Side-chain replacements in a minibinder directed at pyridoxamine 5'-phosphate oxidase

The target was pyridoxamine 5'-phosphate oxidase from Actinomycetota, with the sequence: MATWAEFADAEPDLAAFARERMAGRIVYLATLRLDGGPRVHPVSPWLAAGLLCVSFRDTSPMLREVGRDPRYAFHTAQPWDDHTGDHGEFMARGSLEELAPSHPAVVARPSQTAYGLVHYACSVAEAVATEYTDEEMPVRRRWTAPPSA

The starting minibinder had the sequence: NRYELLKKELAGYSADQIQQILIGYLRYAAEKKQKITPEQAKARVEAAKQLTDEGELLEALADTVNVAQGPTDDLSPFREFLAEHKRRNQ

Backbone model:
Amino acid sequence: MATWAEFADAEPDLAAFARERMAGRIVYLATLRLDGGPRVHPVSPWLAAGLLCVSFRDTSPMLREVGRDPRYAFHTAQPWDDHTGDHGEFMARGSLEELAPSHPAVVARPSQTAYGLVHYACSVAEAVATEYTDEEMPVRRRWTAPPSA
Amino acid sequence: NRYELLKKELAGYSADQIQQILIGYLRYAAEKKQKITPEQAKARVEAAKQLTDEGELLEALADTVNVAQGPTDDLSPFREFLAEHKRRNQ
Repeated sequence: MATWAEFADAEPDLAAFARERMAGRIVYLATLRLDGGPRVHPVSPWLAAGLLCVSFRDTSPMLREVGRDPRYAFHTAQPWDDHTGDHGEFMARGSLEELAPSHPAVVARPSQTAYGLVHYACSVAEAVATEYTDEEMPVRRRWTAPPSA
Repeated sequence: NRYELLKKELAGYSADQIQQILIGYLRYAAEKKQKITPEQAKARVEAAKQLTDEGELLEALADTVNVAQGPTDDLSPFREFLAEHKRRNQ
């Protein structure tokens, strides 16, 4: 698995595509329930200190669920607003790692220092971009993180 | 959208310059007591030094300005800060 920065260094155009589809928007993040079934969360991700980050209320059932099995997948919200020319989607999967409240990725974002929040970094095991063309055949770009050394 | 306004306002600045603007704004907001305490500003300055990517810096600056000044698209207070920042660093 890779940090966001490692992904972006390996695939700068793909990471730029992803940033354009996440900036200022919600994404839908899936986690595993204790029974192994899926749970979907709307989240507002941010990039800081080389990490892709998300936060949740500390009362969320996902905290216990992620503590047991940290795997996630997310997909961008479908942008159908033609003003942006935004013709694509981004998805990633990996693991969630809890961040300390003192972590620079949290502290650098004043809105994230509110009471009752827990913060996670999204490691990247796989990333996929899908770009729609006028010819109706999507162009897909896939990146898989190399095995850890 | 404060991020897009700041991206346009700071077009042509390097990531290093944007980092120094963010650090300067954190100190400015603390001095003006704009919902940022001196202790918060100190911690945020140290965290800002860990941000070197232009996009990260712009997002953090937008978040910081929004918390200090509220969620308005009016950049006038930020522009006054920026003008003073430029004078002090010339």

All structures and effects on binding described here were computed, and none was measured.

The first variant changed binder glutamate 56 to lysine, glutamate 59 to arginine, alanine 60 to tyrosine and aspartate 63 to glutamate. It ranked far lower than its parent, the starting design, and could not be placed reliably on the target. Glu59 and Asp63 had both formed salt bridges with target Arg109, so an arginine at 59 may have turned attraction into repulsion.

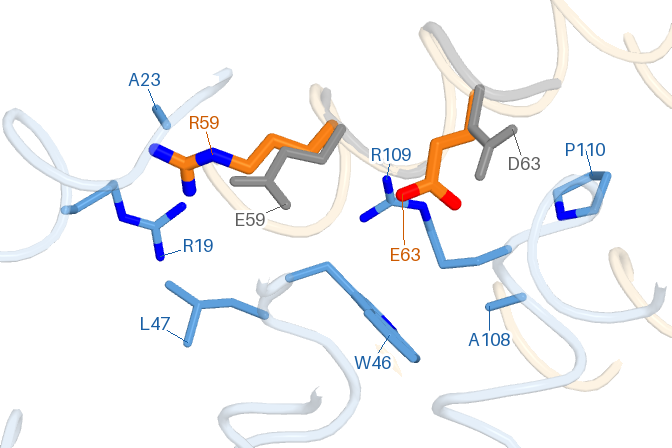
Aspartate 63 to glutamate and glutamate 59 to arginine, overlaid on the parent pose near target Leu47 and Arg109, with old side chains gray, new ones orange and target residues blue. Throughout, dashed lines are the polar contacts of just the one model drawn; the description keeps to bonds found in a majority of the models.

Replacing lysine 7 with arginine and aspartate 63 with leucine also gave a much lower rank and no dependable model. Lys7 had made no steady contact, whereas Asp63 had hydrogen-bonded to the backbone and side chain of target Ser111, besides pairing with Arg109. Leucine's hydrocarbon side chain can do neither.

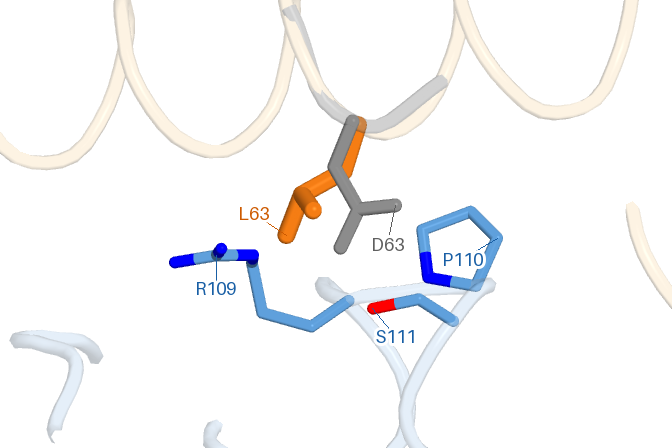
Aspartate 63 to leucine, overlaid on the parent pose beside target Arg109, Pro110 and Ser111.

A variant combining lysine 7 to arginine, aspartate 53 to methionine, glutamate 56 to methionine and valine 67 to tyrosine ranked far lower. Binder Asp53 had paired with target Arg19, and Glu56 had hydrogen-bonded to the backbone of the target's Ala49 and Gly50. Perhaps for want of these anchors, the binder shifted, bringing Met56 against target Thr113 and Tyr67 against target Thr59.

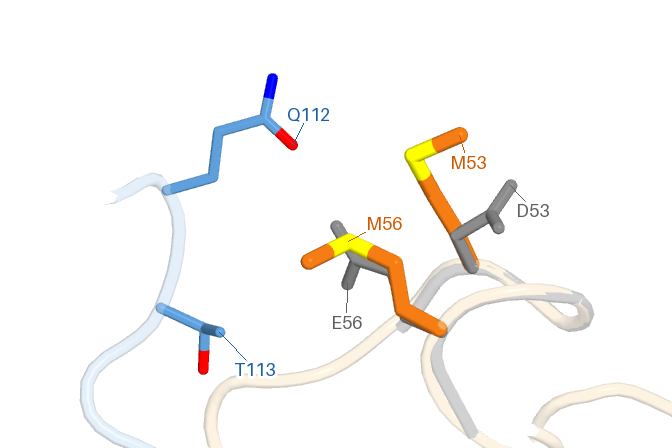
Glutamate 56 and aspartate 53 to methionine, with the parent overlaid on the variant's pose near target Gln112 and Thr113.

With lysine 7 to arginine, glutamine 50 to arginine, glutamate 59 to glutamine and aspartate 63 to glutamate, the rank fell sharply. The pose changed: binder positions 50 and 59 lost their contacts, and Glu63 only grazed target Tyr115. Neutralizing one acid and lengthening the other plausibly disrupted their shared hold on target Arg109.

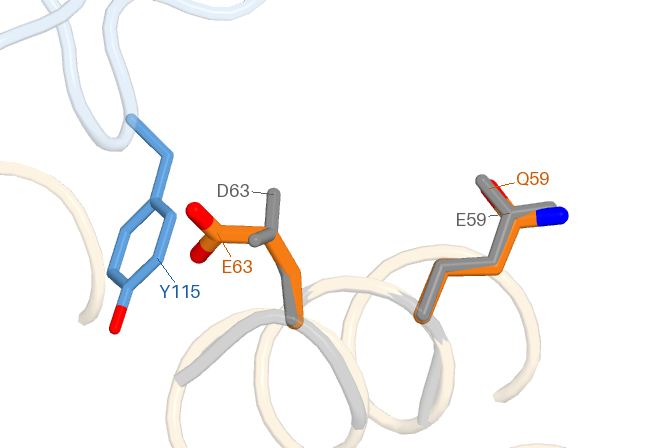
Aspartate 63 to glutamate and glutamate 59 to glutamine, with the parent overlaid on the variant's pose near target Tyr115.

Aspartate 63 to glycine, together with valine 67 to tyrosine, ranked far below the parent. No reliable complex emerged. Glycine removed the carboxylate that had engaged target Arg109 and Ser111, and it tends to destabilize helices. Tyrosine may also have been too large where valine had rested on target Pro110.

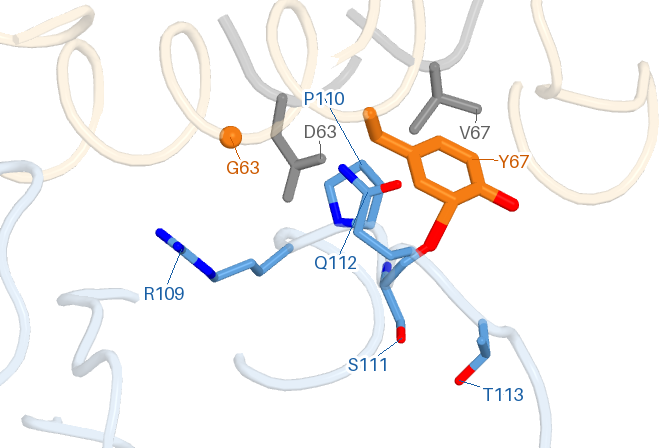
Aspartate 63 to glycine and valine 67 to tyrosine, beside target Arg109 to Thr113.

The next variant carried arginine 44 to leucine, alanine 47 to isoleucine, glutamate 56 to tryptophan and threonine 64 to phenylalanine, and ranked much lower. Its placement was uncertain. Tryptophan could not accept the hydrogen bonds that Glu56 had presumably taken from the target backbone, and isoleucine added bulk where binder Ala47 already met target Pro104, Val107 and Ala108.

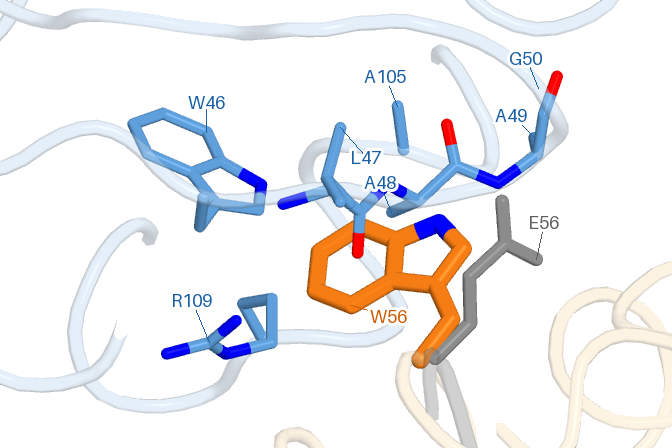
Glutamate 56 to tryptophan, overlaid on the parent pose near target Trp46 to Gly50.

Changing glutamate 59 and aspartate 63 to leucine, threonine 64 to isoleucine and valine 67 to threonine lowered the rank greatly. The binder found no settled position. Both acidic partners of target Arg109 were gone, as was the hydrogen bond from Glu59 to the backbone of target Leu47. A hydrophobic surface probably suited these polar groups poorly.

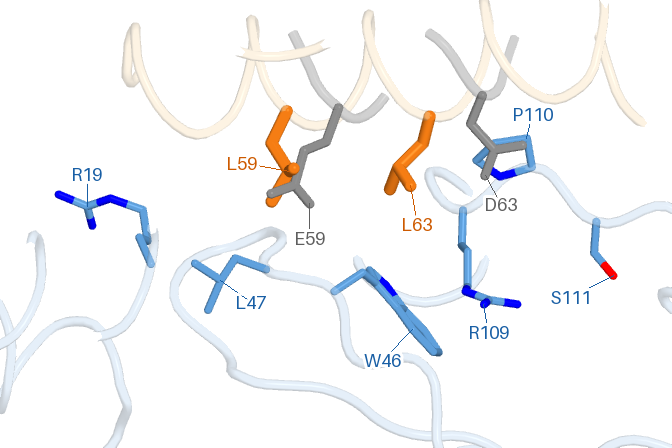
Aspartate 63 and glutamate 59 to leucine, near target Leu47, Arg109 and Ser111.

Glutamate 4 to glutamine with arginine 44 to lysine ranked higher, and this variant became the parent. Lys44 kept the arginine's packing on target Val107 and Pro110 and added a hydrogen bond to the Val107 backbone. Glu4 had made no steady contact, but Gln4 hydrogen-bonded to target Glu20. Nearby, binder Tyr3 gained a hydrogen bond and Lys7 a salt bridge to that same glutamate, while Asn1 bonded to the backbone of target Ala23. Removing a negative charge may have let the first helix approach Glu20, although neither replacement was tested alone.

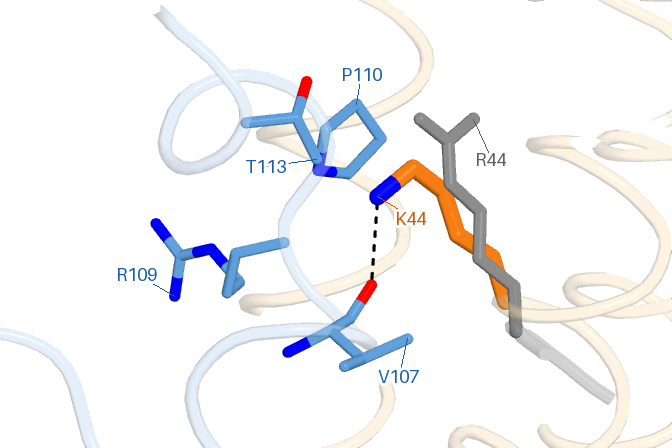
Arginine 44 to lysine, beside target Val107, Pro110 and Thr113.

On this parent, asparagine 1 to aspartate, tyrosine 3 to arginine, lysine 7 to asparagine and aspartate 63 to methionine ranked far lower. The model was unreliable. The first three replacements altered the newly engaged amino terminus, removing the charge that had paired with target Glu20, while methionine gave up the acid facing target Arg109.

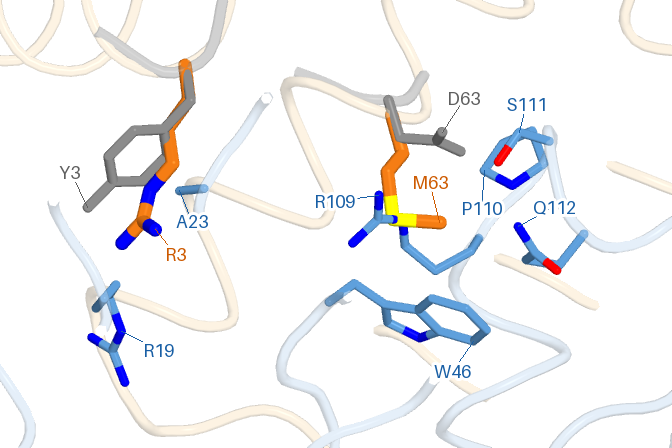
Aspartate 63 to methionine and tyrosine 3 to arginine, overlaid on the parent pose near target Arg19, Ala23, Arg109 and Ser111.

Tyrosine 3 to arginine and glutamate 56 to glutamine together produced a steep drop in rank, with no credible pose. Tyr3 had lain against target Arg19 and Ala23, where another arginine might be repelled. Glutamine preserved the size of Glu56 but not its charge, which may matter for bonding to the backbone of target Ala49 and Gly50.

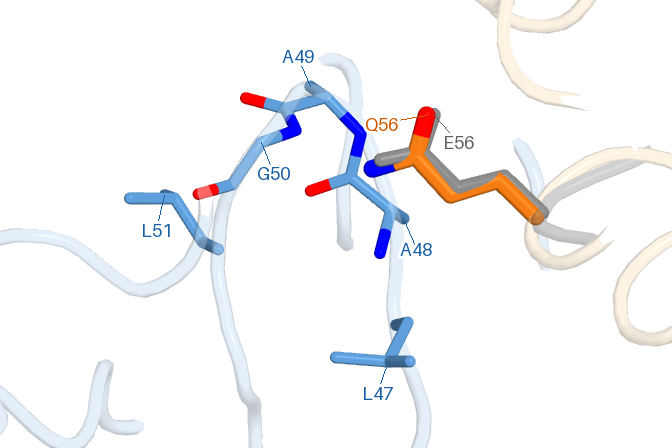
Glutamate 56 to glutamine, overlaid on the parent pose beside target Leu47 to Leu51.

The variant with alanine 47 to lysine and glutamine 50 to arginine ranked far lower and could not be positioned with confidence. Both original residues had packed on target Pro104, the alanine also meeting Val107 and Ala108. This nonpolar patch likely offered little to long, positively charged side chains.

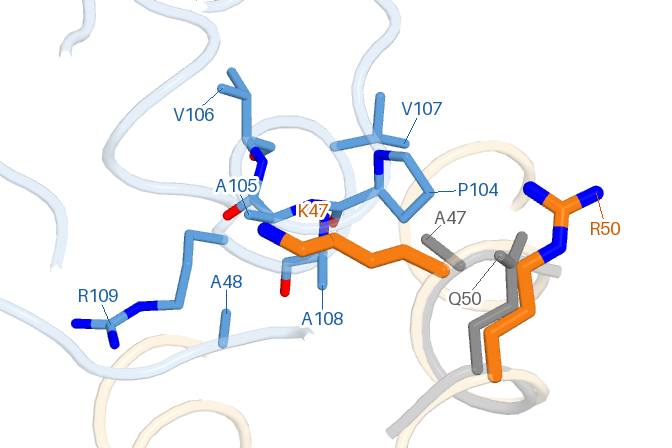
Alanine 47 to lysine and glutamine 50 to arginine, overlaid on the parent pose near target Pro104, Val107 and Ala108.

Alanine 47 to leucine, paired with glycine 55 to lysine, likewise ranked much lower, leaving the complex ill defined. Leucine matched the nonpolar character of the patch around target Val107 but may not have fitted there. Lysine, meanwhile, placed a positive charge where Gly55 had brushed target Arg19.

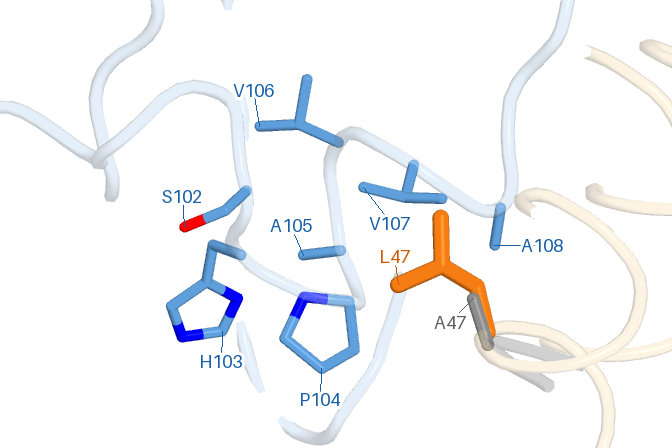
Alanine 47 to leucine, overlaid on the parent pose beside target Ser102 to Ala108.

When tyrosine 3 became phenylalanine, lysine 44 methionine, alanine 47 phenylalanine and aspartate 53 glutamate, the design ranked far lower. No trustworthy pose was obtained. The first two replacements removed groups able to hydrogen-bond to target Glu20 and the Val107 backbone. Phe47 again enlarged a closely packed position, and Glu53 lengthened a partner of target Arg19.

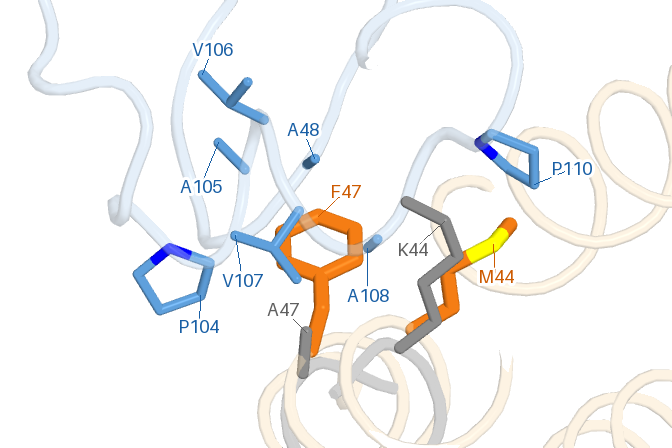
Alanine 47 to phenylalanine and lysine 44 to methionine, overlaid on the parent pose near target Pro104, Val107 and Pro110.

Asparagine 1 to glutamine with glycine 55 to tyrosine ranked far below the parent. Tyr55 did make new contacts, packing on target Arg19, Ala23 and Leu47 and hydrogen-bonding to the Arg19 backbone. However, Gln1 lost the asparagine's hold on target Ala23 and Gly24, binder Tyr3 and Gln4 no longer bonded to target Glu20, and binder Ile36 left target Pro110. The ring may have displaced the amino terminus, costing more than it supplied.

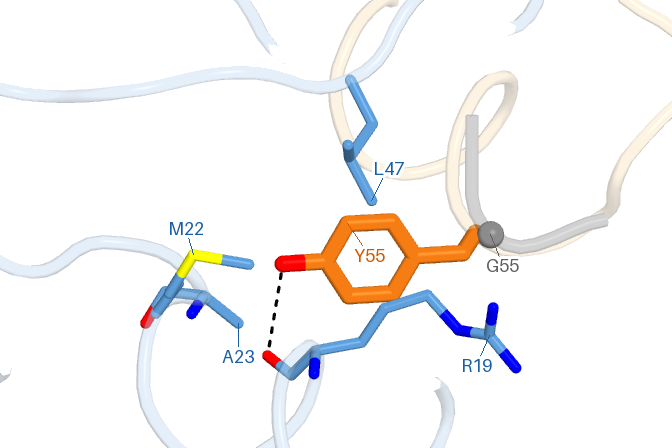
Glycine 55 to tyrosine, beside target Arg19, Met22, Ala23 and Leu47.

A variant bearing glutamine 40 to asparagine, glutamine 50 to tyrosine, aspartate 53 to asparagine and alanine 60 to serine also ranked much lower, without a convincing pose. Gln40 and Ala60 had made only marginal contact. Likelier causes were the loss of the salt bridge from Asp53 to target Arg19, or a ring crowding target Pro104.

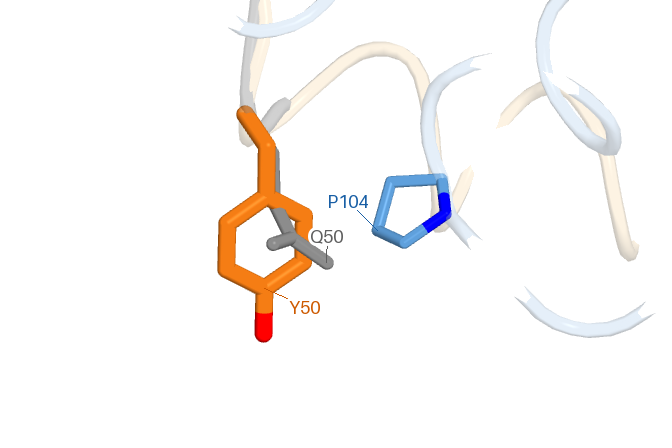
Glutamine 50 to tyrosine, overlaid on the parent pose beside target Pro104.

Alanine 47 to serine, glutamine 50 to glutamate, leucine 51 to tyrosine and glutamate 59 to aspartate gave a far lower rank. Much of the interface survived: Ser47 and Glu50 packed as before, and Tyr51 exchanged contact with target Ala49 for a hydrogen bond to the Pro104 backbone. The shorter Asp59 still paired with target Arg109 but no longer reached Ala23 or the Leu47 backbone, and binder Lys44 moved its packing from Val107 to Ala108. These modest differences did not clearly explain so large a fall.

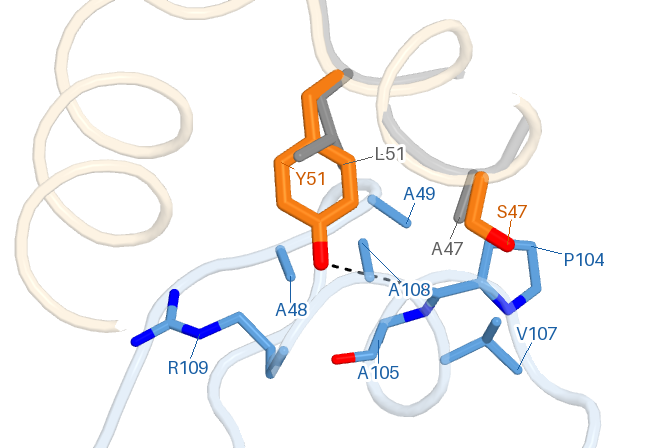
Leucine 51 to tyrosine and alanine 47 to serine, near target Ala48, Pro104 and Ala108.

Aspartate 16 to glutamate, glutamine 19 to arginine, alanine 43 to leucine and glutamate 54 to alanine together ranked higher, and all were kept. Leu43, like the alanine before it, only skimmed target Val107, and the other three positions made no steady contact before or after. Binder Thr52 took over the packing on target Ala49 from Leu51. The contacts did not account for the gain, which might reflect steadier binder helices.

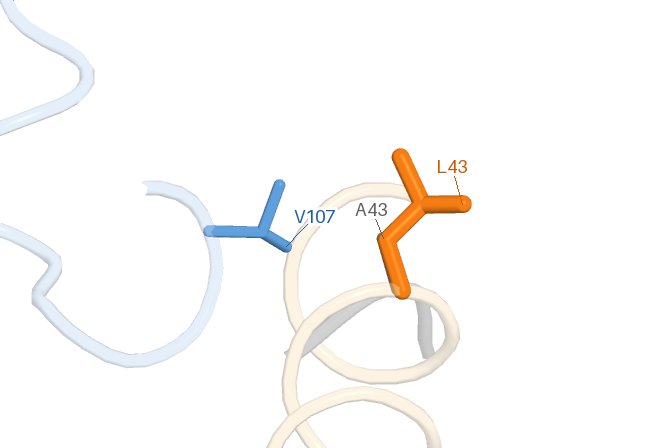
Alanine 43 to leucine, beside target Val107.

This last variant was the best overall and ranked far higher than the starting design, with a confidently predicted interface. It carried Gln4, Glu16, Arg19, Leu43, Lys44 and Ala54, and its sequence was: NRYQLLKKELAGYSAEQIRQILIGYLRYAAEKKQKITPEQAKLKVEAAKQLTDAGELLEALADTVNVAQGPTDDLSPFREFLAEHKRRNQ

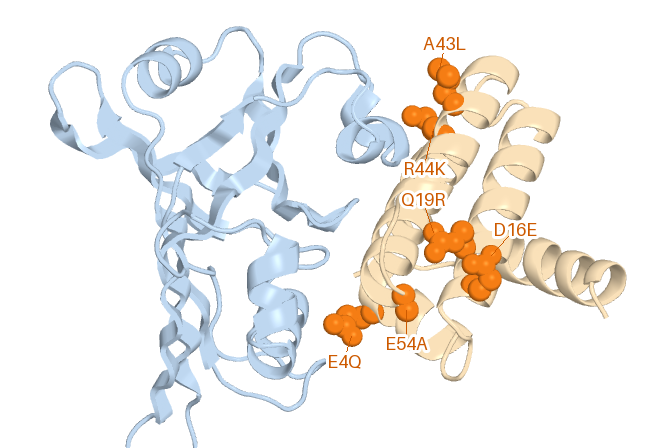
The final complex, with the target pale blue, the binder pale orange and side chains that differ from the start as orange spheres.

Because replacements always came in groups, the preferences at individual positions remain inferences. The predictions favored an acidic face on the binder: Asp53 against target Arg19, Glu56 against the backbone of Ala49 and Gly50, Glu59 between Arg19 and Arg109, and Asp63 against Arg109 and Ser111. Every variant that altered one of these ranked far lower, even when the charge was kept. At the amino terminus, they favored hydrogen-bond donors, with Tyr3, Gln4 and Lys7 around target Glu20 and Asn1 at the backbone of Ala23 and Gly24.

For packing, the predictions favored a small alanine at binder position 47 against target Pro104, Val107 and Ala108, flanked by Gln50 and Leu51. They also favored Lys44, which both packed on Val107 and bonded to its backbone, with Ile36, Thr64 and Val67 around target Pro110. They argued against bulk at binder positions 47 and 55, positive charge facing the target's arginines, and trading polar anchors for hydrophobic side chains.